# Substitutions in an antibody against MsrB

The target is peptide methionine sulfoxide reductase MsrB.

Target sequence: MAQTPRKVQLSDEEWRRRLSPEEYRVAREGGTEPAFTGRYWDHKEEGVYRCVCCGTPLFSSETKYDSGTGWPSFWAPIEEANVAYREDRSLLMRRTEVLCAACDAHLGHVFDDGPPPTGRRYCMNSAALRFSPGPPPG

Starting antibody Fv, with heavy (HC) and light (LC) chains each numbered sequentially: VH: EVQLQQSGAELVKPGASVKLSCKASGYTLTNSLIHWVKQRPGRGLEWIGRIAFVNGSTKYNEKFKSKATLTVDKPSSTAYMQLSSLTSEDSAVYYCARLVGSEDGSYFYWGQGTTLTVSS VL: QAVVTQESALTTSPGETVTLTCRSSTGAVTAGSGANWVQEKPDHLFTGLIGGTSNRVPGVPARFSGSLIGNKAALTITGAQTEDEAIYFCALRYNYLLVFGGGTKLTVL

In silico complex, binder last:
């Protein structure tokens, strides 16, 4: 019984004004931050990771784990309806892009090599996320 | 091929300090952690700690927190480990290993090792 | 403190498939353990083989593969060669802490 979040659509010019150049390059242009350079790959505080573009809650600290990849990793989104998926066509047949369902921000990729209970690894760019401390919303 | 060139063998007296180096050639270290590992005969491998090259962020094995200090020099692509208050227990081969970030799983390139002998 | 356990020694023959294992004292090895495999040959020659459980280091021969089998990390050498005679260490990650196994001496007769 998933609900699609409300769409947030802004022009490229409006996103460029709201976002730093690195945030725009990653979240709007589909770039990837270099491993071990982002704010959150080793971040452990309790809270919620929101879309850097539109503020939609995407991941809870409760699902964050240390994957050793150099990017922040989660075994589930905070709410399944808040993320969308798109096939990333490559010679390697295992990449599924993860997007913010509200604003289509590029977040990163999901893999099947994650821990229980889901077995999934959401490998996200810190530049596409903004952390809010405190208990996740119900 | 990525090569990590470690500094040469050291012979030092107890109580001294030594600074070992680990230089990358042919590649940048910006998306890497540099790990340091101790090998003694019959004792296997012990992880000492690691340092993120981009910002100098460190984590240490608690056993080595008072013994080892990790630093980096970005312009020279060199990582350092200083060992203080040396004793015979510090005699070992010390490796640096570069952990390369990868979405498919991070992996290591290893240096050739530096032999440290602490002898009175 | 976590202990990582490997077979102390294994013997195989050229052309055979051999599997080395890596067990955690704290529970099942998962993808989050980030299993790494390194080969040590004489004169302190260390070569990384596998990272992140199954990711082969560039340039490592395809006969080396990594996986999770029955709560353990595993290194499989499919079609072992005489030059594969070496000591193989695994490492598992516990949060930021890296713990090595005792190493497996592989003999290829």
């Amino acid at each position: 019984m998933a609900q699609t979040p409300r769409k947030v659509q802004l022009s490229d010019e409006e996103w460029r004004r709201r976002l730093s150049p690195e945030e725009y390059r990653v979240a709007r242009e589909g770039g990837t931050e270099p491993a071990f350079t982002g704010r959150y790959w080793d971040h452990k505080e309790e809270g919620v990771y929101r879309c850097v573009c539109c503020g939609t809650p995407l991941f809870s600290s409760e699902t964050k784990y240390d994957s050793g990849t150099g990017w922040p990793s989660f075994w589930a989104p905070i709410e399944e309806a808040n993320v969308a998926y798109r096939e990333d066509r490559s010679l390697l047949m295992r990449r599924t892009e993860v997007l913010c369902a509200a604003c289509d921000a590029h977040l990163g990729h999901v893999f099947d090599d994650g821990p229980p209970p889901t077995g999934r690894r959401y490998c996200m760019n810190s530049a596409a996320l903004r952390f809010s401390p405190g208990p996740p919303p119900g | 091929e990525v090569q990590l060139q470690q500094s040469g063998a050291e012979l030092v007296k107890p109580g001294a300090s030594v600074k070992l180096s680990c230089k990358a050639s042919g590649y940048t270290l910006t998306n890497s952690l540099i790990h340091w590992v101790k090998q003694r005969p019959g004792r296997g491998l012990e992880w000492i700690g690691r340092i993120a090259f981009v910002n100098g962020s460190t984590k240490y094995n608690e056993k080595f927190k008072s013994k080892a200090t990790l630093t980096v020099d970005k312009p020279s692509s060199t990582a350092y480990m200083q060992l203080s208050s040396l004793t015979s227990e510090d005699s070992a081969v010390y490796y640096c290993a570069r952990l390369v970030g990868s979405e498919d799983g991070s992996y290591f390139y290893w240096g050739q090792g530096t032999t440290l002998t602490v002898s009175s | 403190q976590a202990v990582v356990t490997q077979e102390s020694a294994l013997t195989t023959s050229p052309g055979e498939t051999v599997t080395l294992t890596c067990r955690s004292s704290t529970g099942a090895v998962t993808a989050g353990s980030g299993a790494n495999w390194v080969q040590e040959k004489p004169d302190h020659l260390f070569t990384g083989l596998i990272g992140g459980t199954s990711n082969r280091v560039p340039g490592v021969p395809a006969r080396f593969s990594g996986s999770l089998i029955g709560n353990k990390a595993a290194l499989t050498i499919t079609g072992a060669q005489t030059e594969d005679e070496a000591i193989y260490f695994c490492a598992l990650r516990y949060n930021y802490l890296l713990v090595f196994g005792g190493g497996t001496k592989l003999t290829v007769l």

All structures and binding effects here are computed predictions, and none has been tested at the bench.

## HC p.Ser57Arg and HC p.Val100Ile

What happens when two marginal contacts get larger side chains? HC Ser57, in CDR-H2, grazes target Asp42, and HC Val100, in CDR-H3, grazes target Phe36.

The variant ranks higher than the starting design and becomes the baseline, carrying both substitutions forward. HC Arg57 forms a salt bridge with target Asp42, while HC Ile100 stays marginal. Nearby, HC Arg50 now packs against target Trp41. The new charge pair is a plausible cause, though this variant cannot separate the two substitutions.

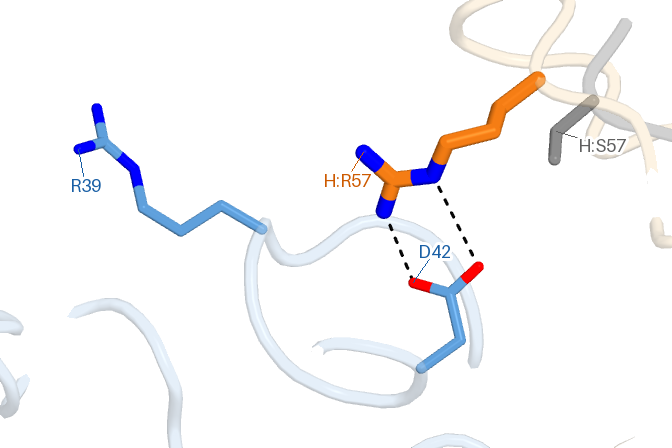
HC p.Ser57Arg is shown near target Arg39 and Asp42, with the old side chain gray, the new one orange and target residues blue. Here and below, any dashes link polar atoms that lie close in one sampled model; the discussion ignores those that don't recur across predictions.

## HC p.Ser106Asp and LC p.Tyr96Thr

How do an added acid and a trimmed aromatic fare together? HC Ser106, in CDR-H3, hydrogen-bonds to the backbone of target Gly68 and Thr69. LC Tyr96, in CDR-L3, lies against target Asp42, Lys44 and Asp66, and hydrogen-bonds to target Lys64 and, through backbone, to Asp66.

The result is a large predicted loss, so the baseline stays. The variant has no reliable modeled placement. Aspartate lacks serine's hydroxyl donor and threonine covers less surface than tyrosine, so either could be responsible.

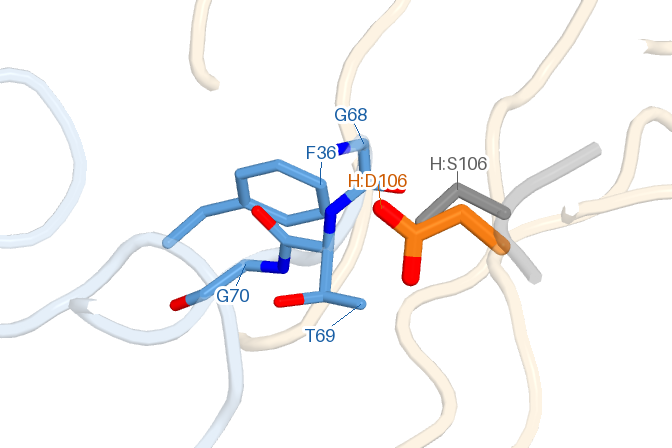
HC p.Ser106Asp is shown with target Phe36, Gly68, Thr69 and Gly70.

## HC p.Leu99His

Does a polar ring suit a position held by leucine? HC Leu99, in CDR-H3, rests against target Phe36.

This variant ranks far higher and is the new baseline. HC His99 keeps the Phe36 contact, and also packs against target Gly68 and hydrogen-bonds to its backbone. HC Ser106 gives up its bonds to that loop, while HC Val54 and LC Thr30 gain contact with target Thr37 and Pro116, respectively. Histidine probably fits because one compact ring provides both packing and a hydrogen bond.

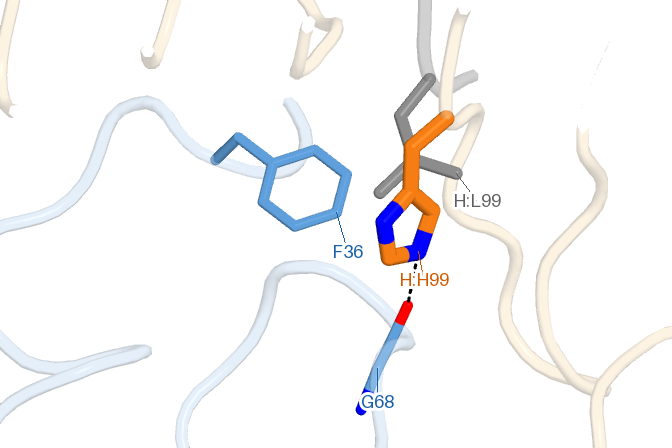
HC p.Leu99His is shown with target Phe36 and Gly68.

## HC p.Lys59Gly and HC p.Gly101Arg

What follows from removing one positive charge and adding another? HC Lys59, in CDR-H2, sits near the like-charged target Lys44. HC Gly101, in CDR-H3, brushes target Ala35, Phe36, Gly68, Thr69 and Trp71.

The pair ranks far lower and is dropped. HC Gly59 makes no lasting contact. HC Arg101 packs against all of glycine's neighbors except target Gly68, which HC His99 also loses. Arginine may crowd the loop out of position, although the new glycine could contribute too.

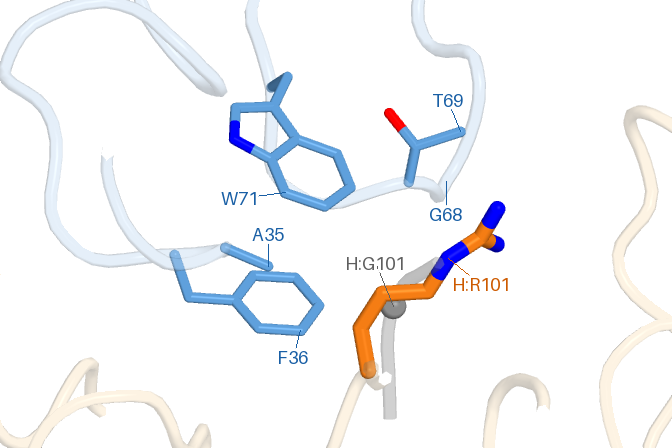
HC p.Gly101Arg is shown with target Ala35, Phe36, Gly68, Thr69 and Trp71.

## HC p.Leu33Ile and HC p.Arg57Gln

What do a shifted branch and a neutral amide do? HC Leu33, in CDR-H1, packs against target Phe36 and Trp41. HC Arg57 bridges to target Asp42 and, in this baseline, hydrogen-bonds to the backbone of target Gly38.

A large predicted loss leaves the baseline in place. HC Ile33 retains both aromatic partners, but HC Gln57 has no steady contact. That makes the missing arginine the likelier cause, without clearing isoleucine.

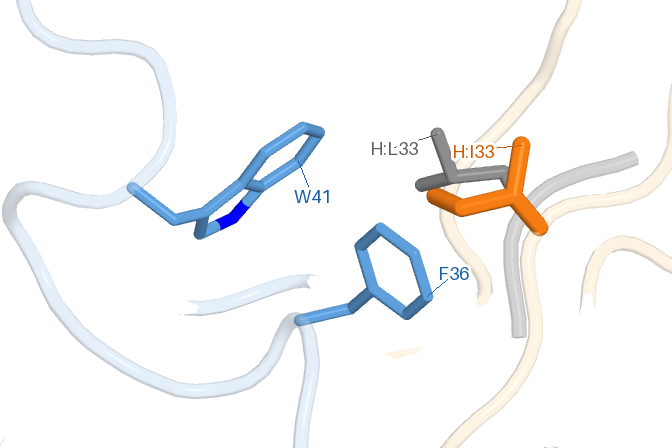
HC p.Leu33Ile is shown with target Phe36 and Trp41.

## HC p.Gly101Leu and LC p.Asn95Trp

How does the interface respond to more hydrophobic bulk? HC Gly101 lies lightly against the target loops bearing Phe36 and Thr69, and LC Asn95, in CDR-L3, just reaches target Lys44.

The variant ranks far lower and is set aside. Its position on the target is uncertain, so contacts cannot explain the result. Either larger side chain may lack room.

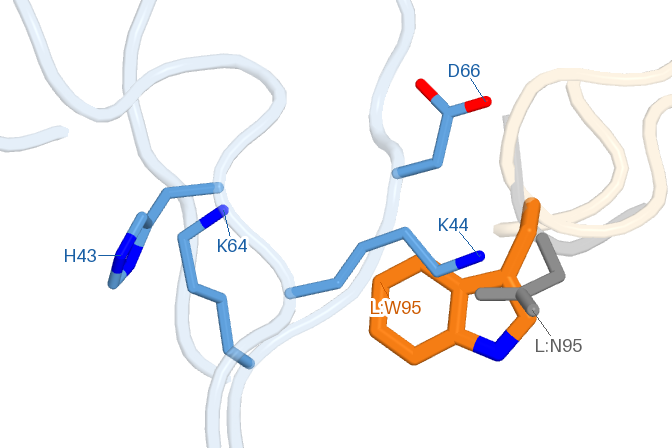
LC p.Asn95Trp, laid onto the baseline's pose, is shown with target His43, Lys44, Lys64 and Asp66.

## LC p.Tyr96Leu

Can an aliphatic side chain stand in for tyrosine? LC Tyr96 packs against target Asp42, Lys44 and Asp66, with hydrogen bonds to Lys64 and Asp66.

The ranking is about level, and the baseline keeps tyrosine. LC Leu96 preserves the packing and the backbone bond to target Asp66 but loses the Lys64 bond. Covering this surface seems to matter more than bonding to that lysine.

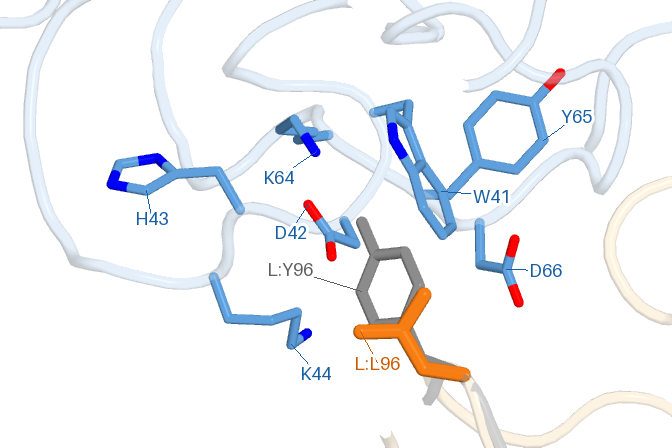
LC p.Tyr96Leu is shown with target Trp41 through Lys44 and Lys64 through Asp66.

## HC p.Arg57Leu

What if a hydrophobic residue faces the target's acid? HC Arg57 engages target Asp42 and the Gly38 backbone.

On its own, this substitution brings a large predicted loss and is not kept. HC Leu57 only skims target Asp42, and LC Tyr96 loses its contacts with target Asp42 and Lys64. Serine, glutamine and leucine all lack the salt bridge, which suggests that arginine's charge and reach matter here.

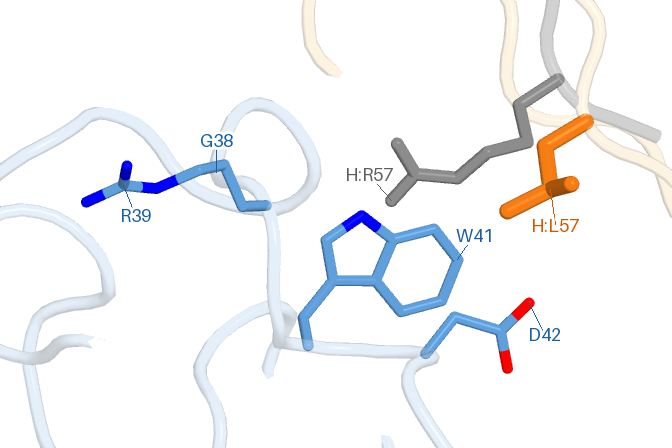
HC p.Arg57Leu is shown with target Gly38, Arg39, Trp41 and Asp42.

## HC p.Gly101Gln and LC p.Arg93Glu

How does a polar addition combine with a charge reversal? HC Gly101 sits close to target Phe36 and Trp71. LC Arg93, in CDR-L3, packs and forms a salt bridge with target Asp66, and hydrogen-bonds to the backbone of target Asp66 and Ser67.

The variant falls far below the baseline, which stands. No dependable pose emerges. Glutamate would be expected to repel target Asp66, and glutamine may crowd CDR-H3, but their effects cannot be separated.

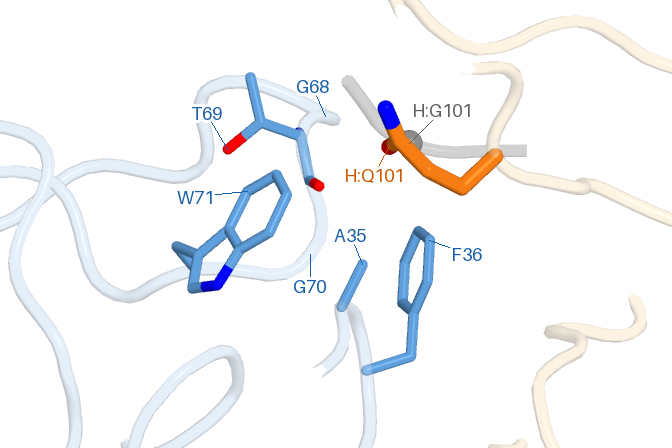
HC p.Gly101Gln is shown with target Ala35, Phe36, Gly68, Thr69, Gly70 and Trp71.

## HC p.Ser102Glu

Does the side chain matter where the contact uses backbone? HC Ser102, in CDR-H3, shares a backbone-to-backbone hydrogen bond with target Thr69.

Glutamate ranks far lower, so serine stays. The bond disappears, and HC Glu102 only brushes target Thr69 and Trp71. A longer, charged side chain probably shifts the backbone out of bonding position.

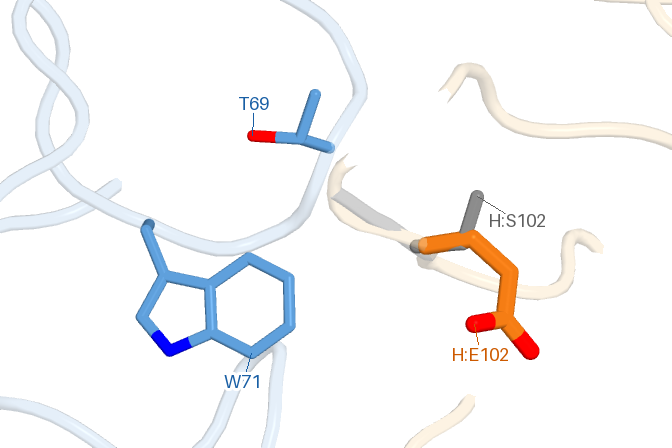
HC p.Ser102Glu is shown with target Thr69 and Trp71.

## LC p.Tyr96Phe

What does tyrosine's hydroxyl contribute? LC Tyr96 hydrogen-bonds to target Lys64, besides packing against target Asp42, Lys44 and Asp66.

There is no clear predicted gain or loss, and the baseline is unchanged. LC Phe96 loses the Lys64 bond, keeps the other contacts and adds target Trp41. As with leucine, the hydroxyl appears dispensable.

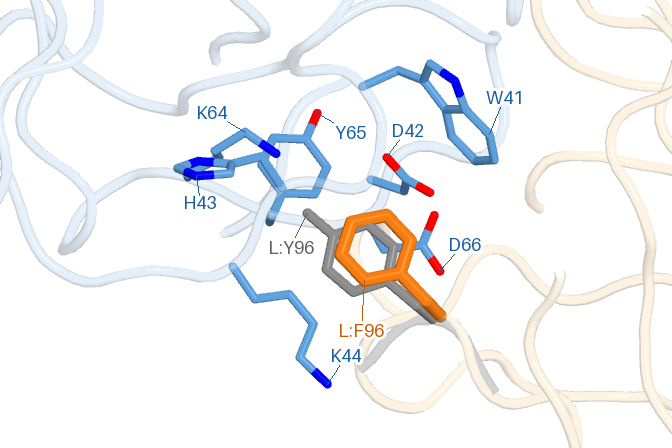
LC p.Tyr96Phe is shown with target Trp41 through Lys44 and Lys64 through Asp66.

## HC p.His99Ala

Is a methyl group enough here? HC His99 packs against target Phe36 and Gly68 and bonds to the Gly68 backbone.

Alanine gives a large predicted loss and is discarded. HC Ala99 scarcely reaches target Phe36. HC Ser106 regains its bond to target Gly68, but that apparently cannot replace histidine's packing and bonding together.

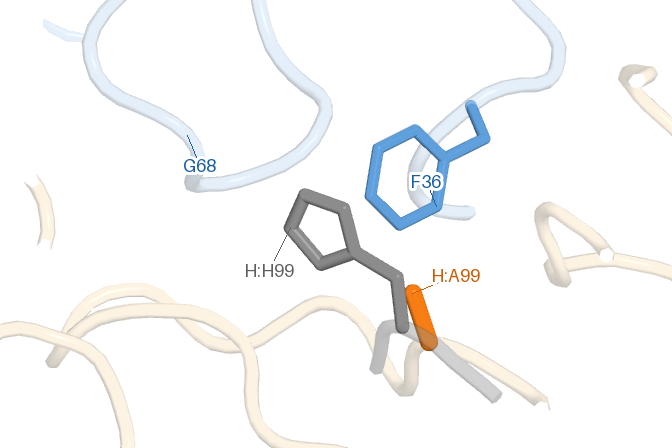
HC p.His99Ala is shown with target Phe36 and Gly68.

## HC p.His99Val

How does a branched hydrophobic residue compare? HC His99 spans target Phe36 and Gly68.

Valine ranks lower, though by less than alanine, and histidine remains. HC Val99 packs against target Phe36 but misses Gly68, as leucine does. It seems to fill only part of histidine's role.

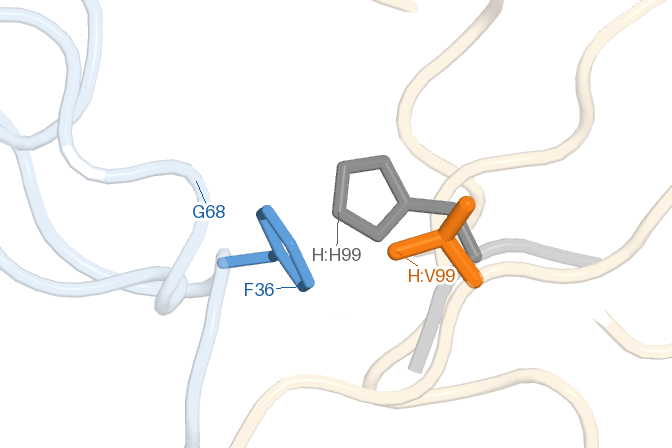
HC p.His99Val is shown with target Phe36 and Gly68.

## HC p.Gly101Phe and LC p.Thr30Ala

What comes of enlarging one residue and shrinking another? HC Gly101 borders the target's aromatic Phe36 and Trp71, while LC Thr30, in CDR-L1, rests on target Pro116.

This pair ranks far lower and is not adopted. The complex cannot be modeled with confidence. All four variants replacing HC Gly101 show large predicted losses, suggesting a need for glycine's size or flexibility, although each includes a second substitution.

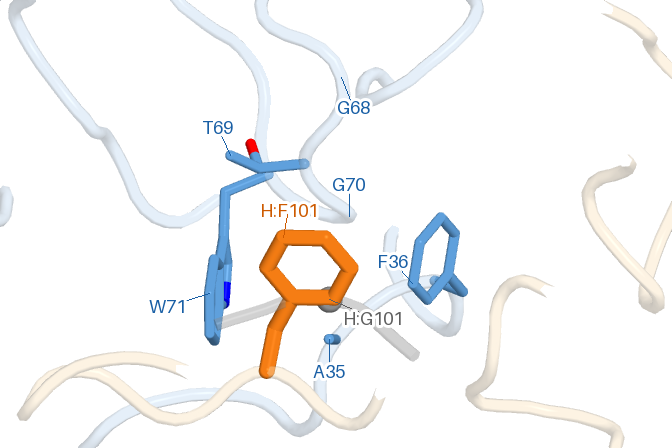
HC p.Gly101Phe is shown with target Ala35, Phe36, Gly68, Thr69, Gly70 and Trp71.

## HC p.His99Arg

Can a longer hydrogen-bond donor do the same work? HC His99 bonds to the target Gly68 backbone while lying against Phe36.

The predicted loss is large, and the baseline holds. HC Arg99 keeps only the Phe36 contact, and packing against target Lys44, Arg95 and Pro116 is lost elsewhere. Arginine's length or charge probably fits this site poorly.

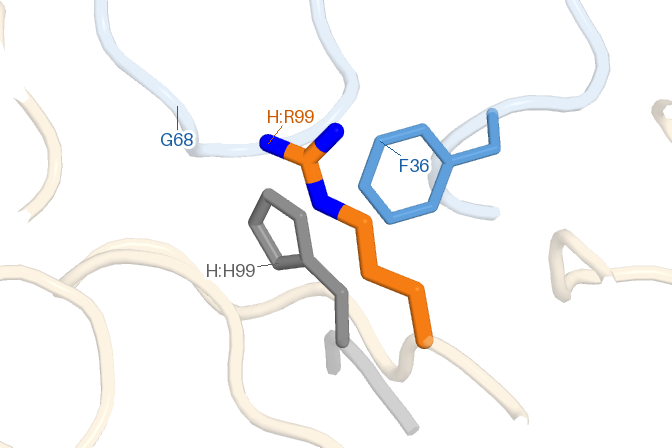
HC p.His99Arg is shown with target Phe36 and Gly68.

## HC p.Asn31Ser

What does a smaller polar residue do in CDR-H1? HC Asn31 lightly touches target Pro34, Ala35, Phe36 and Thr37.

The variant ranks about the same, so asparagine stays. HC Ser31 packs against target Ala35, a local change that appears to matter little.

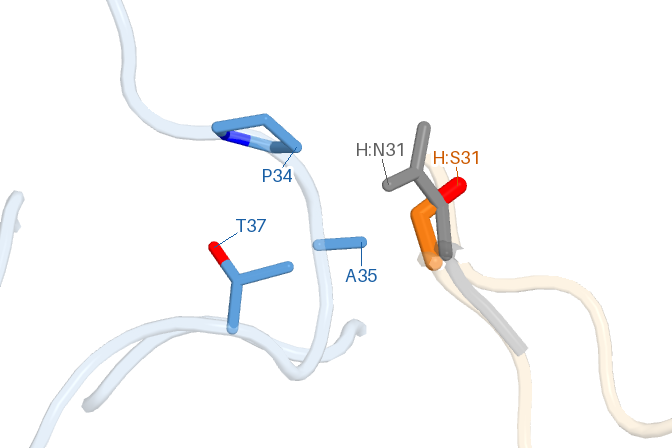
HC p.Asn31Ser is shown with target Pro34, Ala35 and Thr37.

## The resulting design

The highest-ranked design carries HC p.Ser57Arg, p.Leu99His and p.Val100Ile. It ranks far higher than the start and has a confidently modeled interface.

Its sequence is: VH: EVQLQQSGAELVKPGASVKLSCKASGYTLTNSLIHWVKQRPGRGLEWIGRIAFVNGRTKYNEKFKSKATLTVDKPSSTAYMQLSSLTSEDSAVYYCARHIGSEDGSYFYWGQGTTLTVSS VL: QAVVTQESALTTSPGETVTLTCRSSTGAVTAGSGANWVQEKPDHLFTGLIGGTSNRVPGVPARFSGSLIGNKAALTITGAQTEDEAIYFCALRYNYLLVFGGGTKLTVL

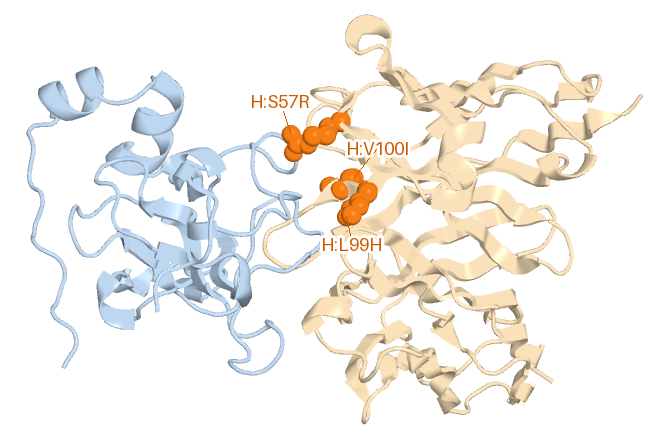
The whole complex is shown with the target pale blue, the binder pale orange and the side chains that differ from the start as orange spheres.

## What the predictions favor against MsrB

The predictions favor histidine at HC 99, linking target Phe36 to the Gly68 backbone, and arginine at HC 57, facing target Asp42. They also favor small residues beside target Thr69 and Trp71: serine at HC 102 and, less certainly, glycine at HC 101. LC 96 accepts tyrosine, phenylalanine or leucine, and HC 31 accepts asparagine or serine.

The modeled interface also rests on HC Leu33 against target Phe36 and Trp41, and on salt bridges from HC Arg50 to target Asp42, HC Glu103 to target Arg95, and LC Arg93 to target Asp66. No variant tests these individually.

The predictions argue against neutralizing HC 57, replacing HC His99 with an aliphatic residue or arginine, and placing glutamate at HC 102. Bulk at HC 101 also looks best avoided, even where it adds contacts.